Substitutions in a minibinder designed against a plasmid maintenance system killer protein

The target was a bacterial plasmid maintenance system killer protein.

Target sequence: MDVTFRTRRLQRNFEKSERAIRQWGKDVARKYITRVTQLHAVPDFQTAGKIRAMKLHRLKGDKQGRWSIHLTGRWRLIVTEGSSEEHVVIEEVSNHYDQ

Starting binder sequence: QRKEKLKKLIEKMIHLFFPDKDDELYKALLSLLDEVKSGKATEESFENVLEVIKEEGDKDAFEILFLLLAASSKSSRSLFEKLYNEQEKIFEDQ

Predicted structure:
């Protein structure tokens, strides 16, 4: 897919793993890099949904069209559809989305 | 183009996740990456690396194997689904 980042910090954390490790710790940082790389590898959201480990799903009741991707433990990668189903925007990494 | 970018990302992941060059997972994954780059990777190549991953029980290595399949010019839907199903057998649900 075409992968873009809402913030420069999210982009730098993908490009420079030591920055991600400082912010989120080793385990979350590794999963973040893995998930963003997997999004690069698949053509669209439909195909991303077939990667069971992602547990890709829409956030319940969300009006902003946000999707949750599993990282580890309670940590989630939040994304949205960009200009098309072939474009994903990396929005947030968070530990308070349990759904 | 896209697959070349993906191969570069995978190489960085292998070095990041397995920094010890004597690690059996490092050697197996990097060898498979080299076969993917040269167009010589086969279904057996992926299955042999899967067996090393299963012995180590490493979830990160398994996900890198998926990425290597996606980067392969010979990717197949059946091999992709086989590897995904093996993940469910090897690792606990979250």
């Amino acid at each position: 897919m075409d992968v873009t980042f809402r913030t420069r910090r999210l982009q730098r954390n993908f490009e420079k793993s030591e920055r991600a490790i400082r912010q989120w710790g080793k385990d979350v940082a590794r999963k973040y890099i893995t998930r963003v790389t997997q999004l690069h590898a698949v053509p669209d959201f439909q195909t991303a949904g077939k990667i069971r480990a992602m547990k890709l799903h829409r956030l319940k009741g969300d009006k902003q069209g946000r999707w949750s991707i599993h990282l580890t433990g309670r940590w989630r990668l939040i994304v949205t559809e960009g200009s098309s189903e072939e474009h994903v925007v990396i929005e947030e990494v968070s530990n308070h989305y349990d759904q | 183009q896209r697959k070349e970018k993906l191969k570069k990302l995978i190489e960085k992941m292998i070095h990041l996740f397995f920094p010890d060059k004597d690690d059996e997972l490092y050697k197996a994954l990097l060898s498979l990456l080299d076969e993917v780059k040269s167009g010589k990777a086969t279904e057996e190549s992926f299955e042999n690396v899967l067996e090393v991953i299963k012995e180590e029980g490493d979830k990160d290595a398994f996900e890198i194997l998926f990425l290597l399949l996606a980067a392969s010019s010979k990717s197949s839907r059946s091999l992709f689904e086989k590897l995904y199903n093996e993940q469910e057998k090897i690792f606990e649900d979250q």

All structures and all changes in binding described here were computational predictions, and none was checked by experiment.

The first design carried F17W in helix 1 of the binder, and predicted binding was reduced. F17 had rested against target R30 and formed a backbone hydrogen bond with it. Tryptophan lost that bond but contacted target R30 and K31 and hydrogen-bonded to T34. Elsewhere, binder K12 gained a hydrogen bond to the backbone of target F14, while binder E63 lost contact with target T34. The larger ring may have crowded its neighbours. The starting sequence remained the working design.

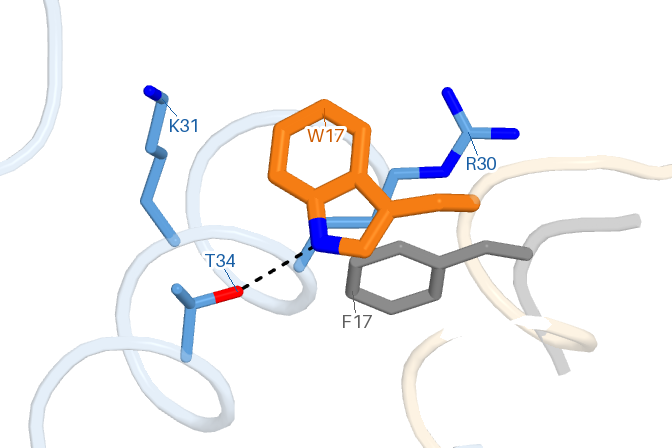
F17W beside target R30, K31 and T34, with the old side chain in gray, the new one in orange and target residues in blue. Dashes in these pictures mark polar contacts in a single prediction; the description keeps to bonds found in a majority of the models.

L16K, also in helix 1, greatly reduced predicted binding. Leucine had lain against target S17, whereas with lysine the complex could not be modelled reliably. A charged group is costly to bury, which may explain why it was a poor substitute for a nonpolar side chain here. L16 was retained.

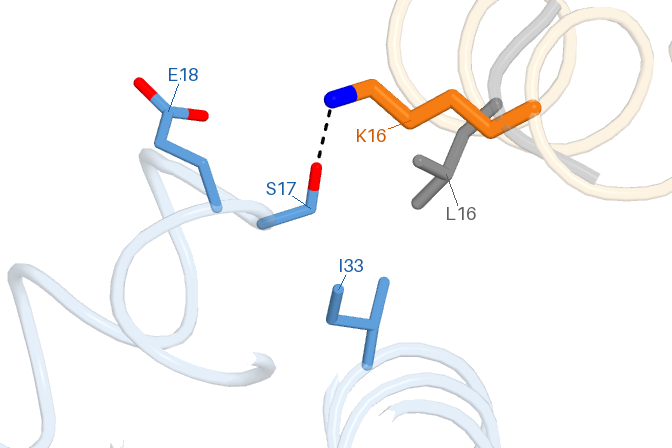
L16K with target S17, E18 and I33.

The next design combined L6K in helix 1 with E88D in helix 5, and predicted binding fell sharply. Lysine still contacted target A41, as leucine had, and D88 formed a salt bridge with target R52, which E88 had only grazed. The likelier liability was a charge placed against the methyl group of A41, but the two effects were not separated. Neither substitution was kept.

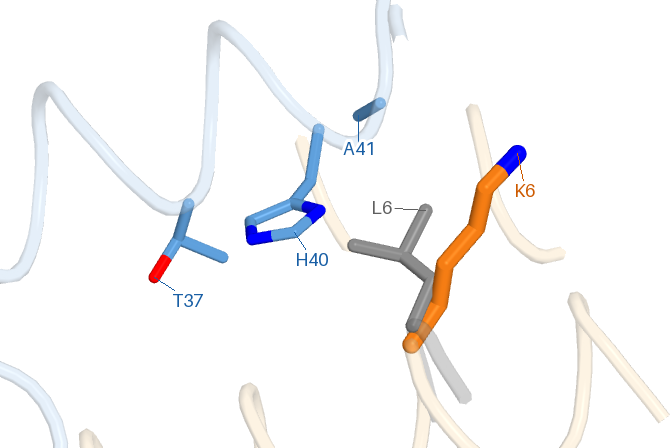
L6K with target T37, H40 and A41.

With Y84T and Q87K together in helix 5, predicted binding was essentially unchanged. Y84 had leaned on target I51, and Q87 had lightly touched target A53. Neither replacement maintained a contact, suggesting that these interactions contributed little. The working design stayed as it was.

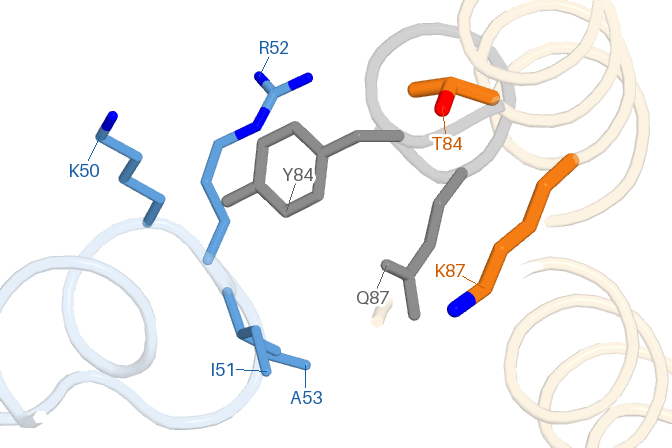
Y84T and Q87K with target K50, I51, R52 and A53.

E92D, near the binder's C terminus, also made no appreciable difference to predicted binding. The substitution preserved the charge, and neither side chain engaged the target consistently. It was not adopted.

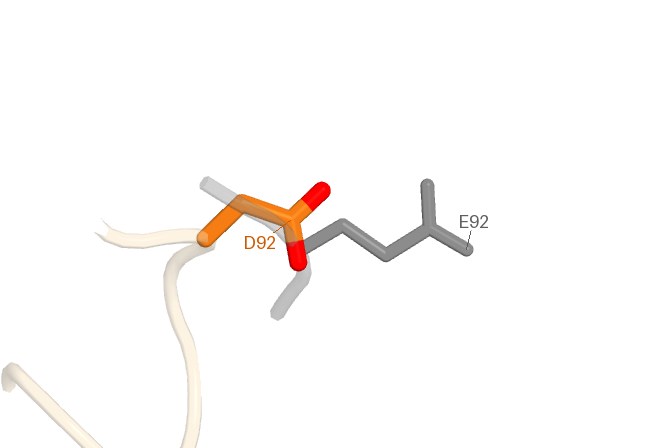
E92D, with no target residue near enough to be drawn.

Predicted binding was reduced by L9I in helix 1. Leucine had fitted against target F14, T37 and H40, and isoleucine kept F14 and T37 but lost H40. The two residues are isomers, but isoleucine branches closer to the backbone and probably filled this site less well. Leucine stayed in the working design.

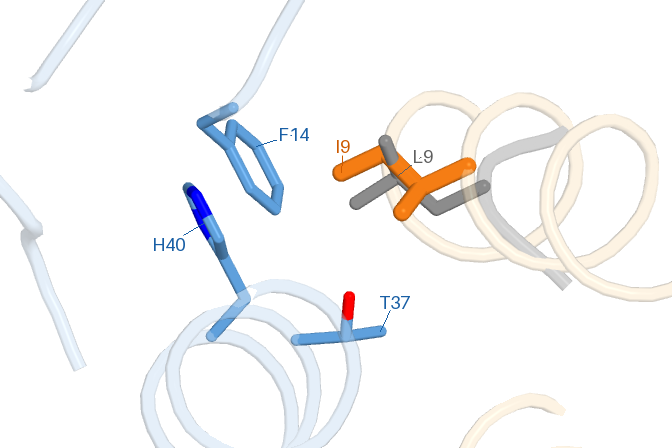
L9I with target F14, T37 and H40.

R2Q, at the start of helix 1, left predicted binding about the same. Arginine had brushed target H40, and glutamine made similarly faint contact with target M1, D2 and H40. The positive charge appeared dispensable in this design, and the substitution was not carried forward.

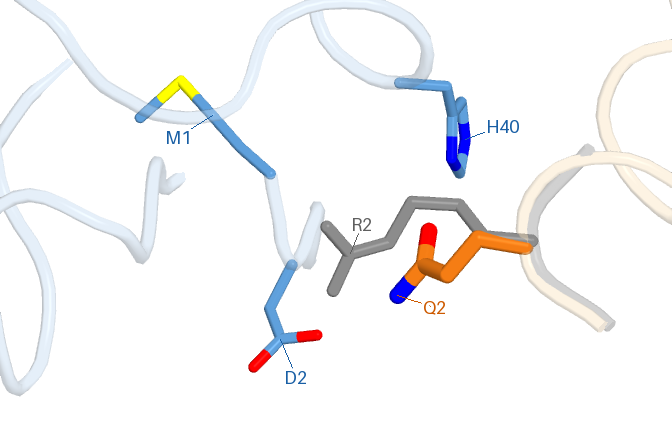
R2Q with target M1, D2 and H40.

Pairing M13F in helix 1 with E63D in helix 4 caused a large reduction in predicted binding. M13 had sat against target T34 and T37. E63 had formed salt bridges with target K31 and R35, contacted T34 and hydrogen-bonded to Q38. The new design had no dependable binding orientation. A rigid ring at position 13 might have clashed, or the shorter aspartate might have fallen short of its partners, and both substitutions were discarded.

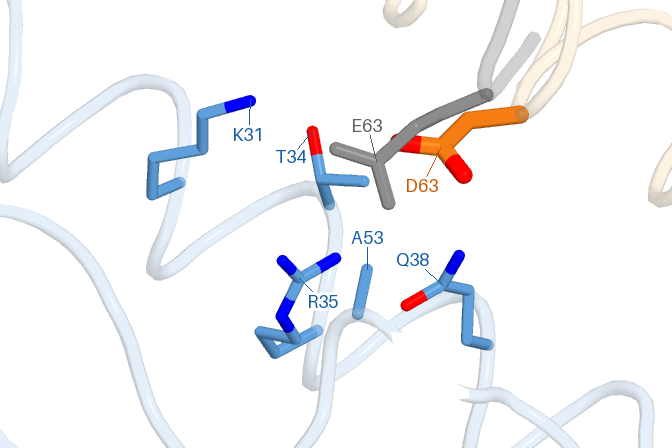
E63D with target K31, T34, R35, Q38 and A53.

L6F in helix 1 and L67A in helix 4 together reduced predicted binding severely. L6 had covered target A41, and L67 had lain across target T37 and Q38. After the change, the binder could not be placed on the target with confidence. Extra bulk at one site or a gap at the other could have been responsible. Both leucines were retained.

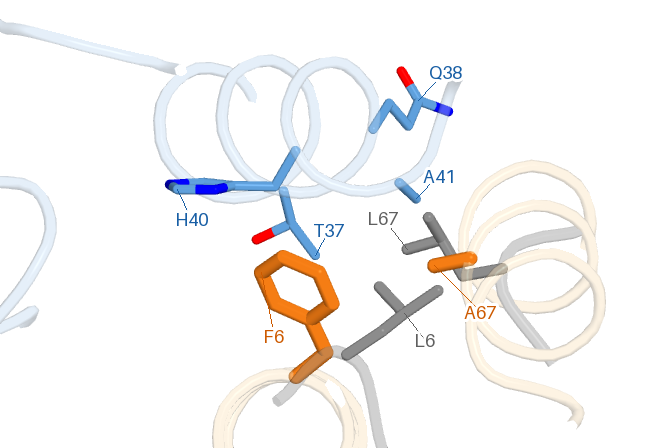
L6F and L67A with target T37, Q38, H40 and A41.

A design with L9M in helix 1 and F91L in helix 5 showed improved predicted binding. Methionine preserved the contacts of L9 with target F14, T37 and H40, and L91 just reached target A53, where F91 had made no lasting contact. The flexible, unbranched methionine may have fitted its site more closely, but the contacts did not clearly explain the gain, and neither substitution was tested alone. This became the working design.

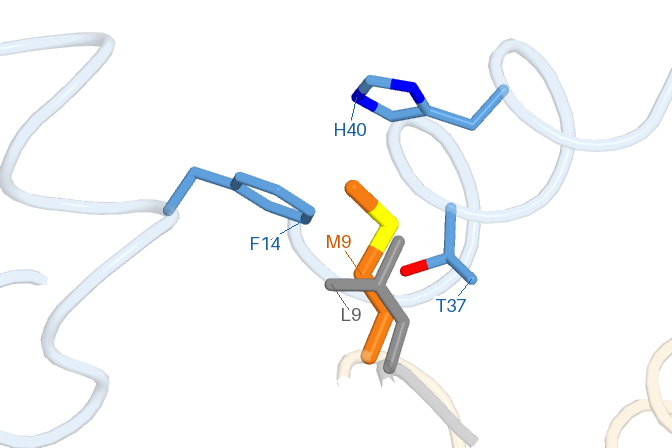
L9M with target F14, T37 and H40.

F17W was tried again on this background, where it greatly reduced predicted binding. F17 had contacted target R30, and tryptophan again added contact with K31 and a hydrogen bond to T34. Binder Y84 and L91 also settled against target R52 and A53, respectively. These added contacts did not account for the loss, though a poor fit of the larger ring would be consistent with both tests. F17 was kept.

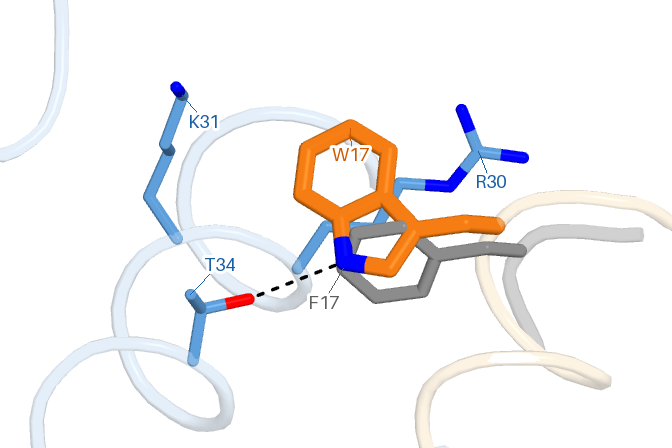
F17W with target R30, K31 and T34.

When E92D was repeated, predicted binding was again effectively unchanged. This time aspartate formed a salt bridge with target R52, where glutamate had no stable partner, and binder L91 moved against target A53. An ion pair at the edge of an interface competes with water and may bring little net benefit. The working design was not altered.

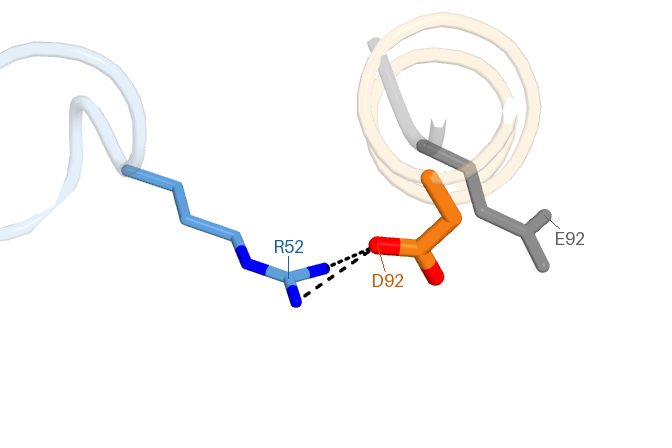
E92D with target R52.

L91Y likewise left predicted binding at about the same level. Tyrosine turned the glancing contact of leucine with target A53 into a fuller one, but covering this small side chain apparently added little. L91 remained in place.

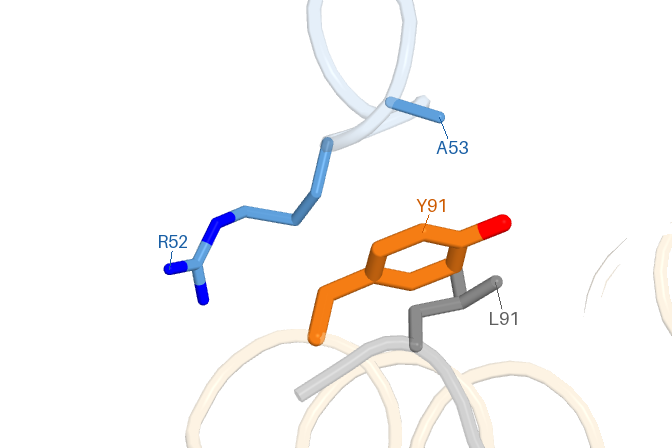
L91Y with target R52 and A53.

D60N and L67Y, both in helix 4, produced a steep drop in predicted binding. In the working design, D60 formed a salt bridge with target K31, and L67 contacted target T37 and Q38. No reliable complex emerged once they were replaced. Loss of the negative charge and crowding by tyrosine were both plausible causes, and neither substitution was taken up.

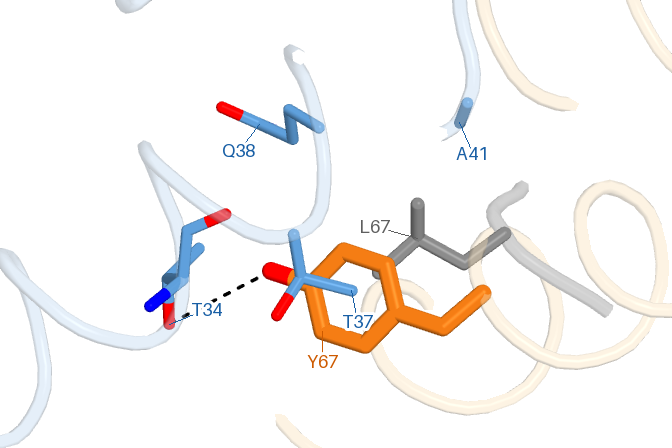
L67Y with target T34, T37, Q38 and A41.

Predicted binding was also greatly reduced by E63F combined with E88P. F63 contacted target T34 and A53 but could not replace the salt bridges to K31 and R35 or the hydrogen bond to Q38. P88 still touched target R52 but lacked the salt bridge that E88 made in the working design, and proline may also have distorted helix 5. The lost charge pairing offered a likely explanation, although its division between the sites was unknown. Both glutamates were retained.

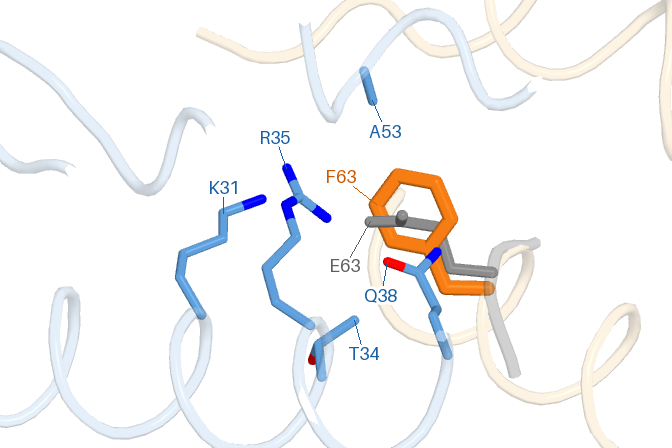
E63F with target K31, T34, R35, Q38 and A53.

L91I had no notable effect on predicted binding, and isoleucine gave up the faint contact with target A53. Since leucine, tyrosine and isoleucine performed alike, position 91 seemed tolerant of different shapes. The working design kept leucine.

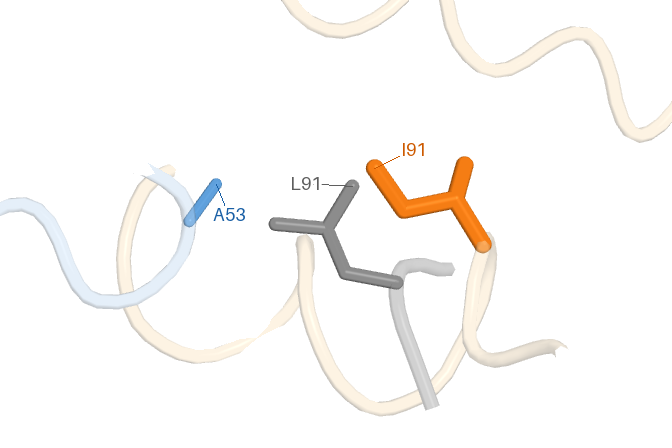
L91I with target A53.

K12Q in helix 1 and E63P in helix 4 jointly reduced predicted binding. Glutamine lost the marginal contact of K12 with target E15. Proline stayed against target T34 but gave up the polar interactions of E63 with K31, R35 and Q38. That loss, perhaps with strain in the helix, was the more probable cause, though it was not isolated. The pair was set aside.

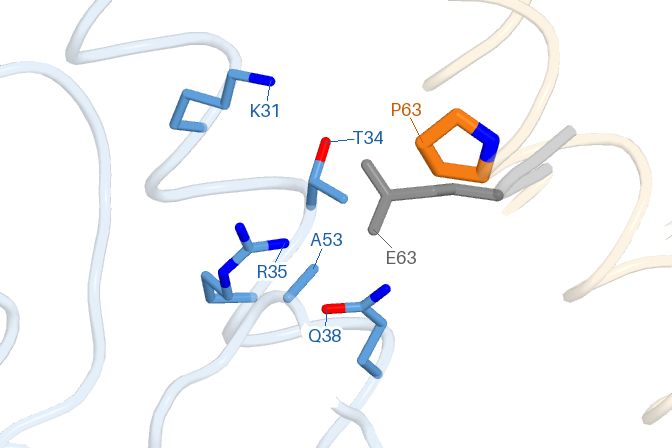
E63P with target K31, T34, R35, Q38 and A53.

Combining R2Q with F17V reduced predicted binding by a wide margin. Glutamine lost the salt bridge that R2 made with target D2 in the working design, and valine scarcely reached target R30, against which F17 had rested. The earlier neutral result for R2Q pointed to the smaller side chain at position 17, although R2 had lacked the salt bridge in that test. Neither substitution was kept.

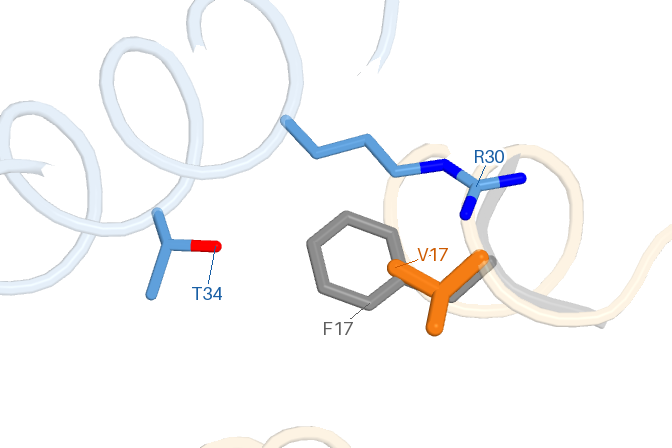
F17V with target R30 and T34.

M13L in helix 1 improved predicted binding. Leucine kept the contacts of methionine with target T34 and T37 and added I33, which binder L16 now also reached. The branched side chain probably helped both residues close around this nonpolar patch. The substitution entered the working design.

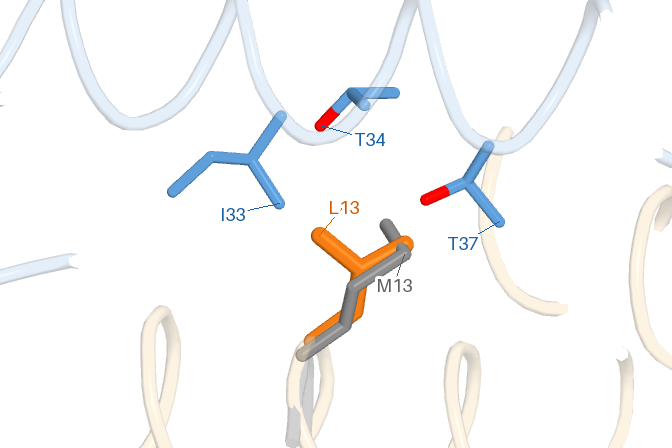
M13L with target I33, T34 and T37.

That design was the best overall. It carried L9M, M13L and F91L, had a confidently modelled interface and was predicted to bind better than the starting sequence.

Final binder sequence: QRKEKLKKMIEKLIHLFFPDKDDELYKALLSLLDEVKSGKATEESFENVLEVIKEEGDKDAFEILFLLLAASSKSSRSLFEKLYNEQEKILEDQ

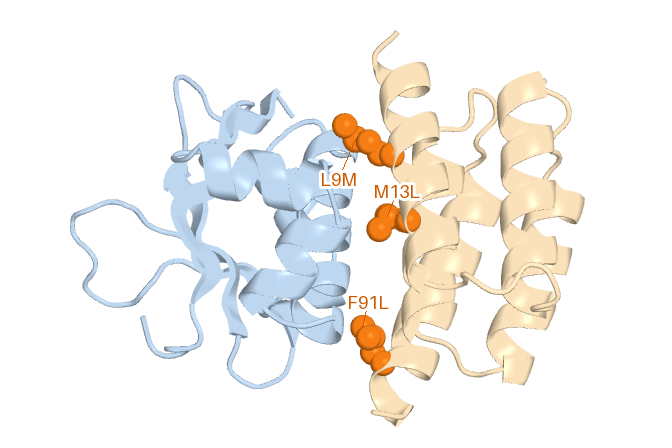
The final complex, with the target in pale blue, the binder in pale orange and side chains that differ from the start as orange spheres.

Taken together, the predictions favored a row of closely fitting nonpolar side chains on binder helix 1: L6 against target A41, M9 against F14, T37 and H40, L13 against I33, T34 and T37, L16 against S17, R30 and I33, and F17 against R30. Single substitutions supported leucine over methionine at position 13 and argued against isoleucine at 9, lysine at 16 and tryptophan at 17. Lysine or phenylalanine at 6, phenylalanine at 13 and valine at 17 appeared unfavorable, but only in paired substitutions.

On binder helix 4, the predictions favored acidic residues facing the target's basic ones, with D60 paired to target K31 and E63 reaching K31, R35 and Q38, alongside a medium-sized nonpolar L67 over target T37 and Q38. Every design that altered these positions had reduced predicted binding, though each carried a second substitution. Binder helix 5 was more permissive: Y84, Q87 and E88 ended up against target R52, but some changes at 84, 87, 91 and 92 were neutral, while both designs that replaced E88 fared poorly. Overall, the predictions favored preserving the acidic contacts and refining nonpolar fit around target I33, T34 and T37, while avoiding charge or excess bulk at the nonpolar sites and proline within the helices.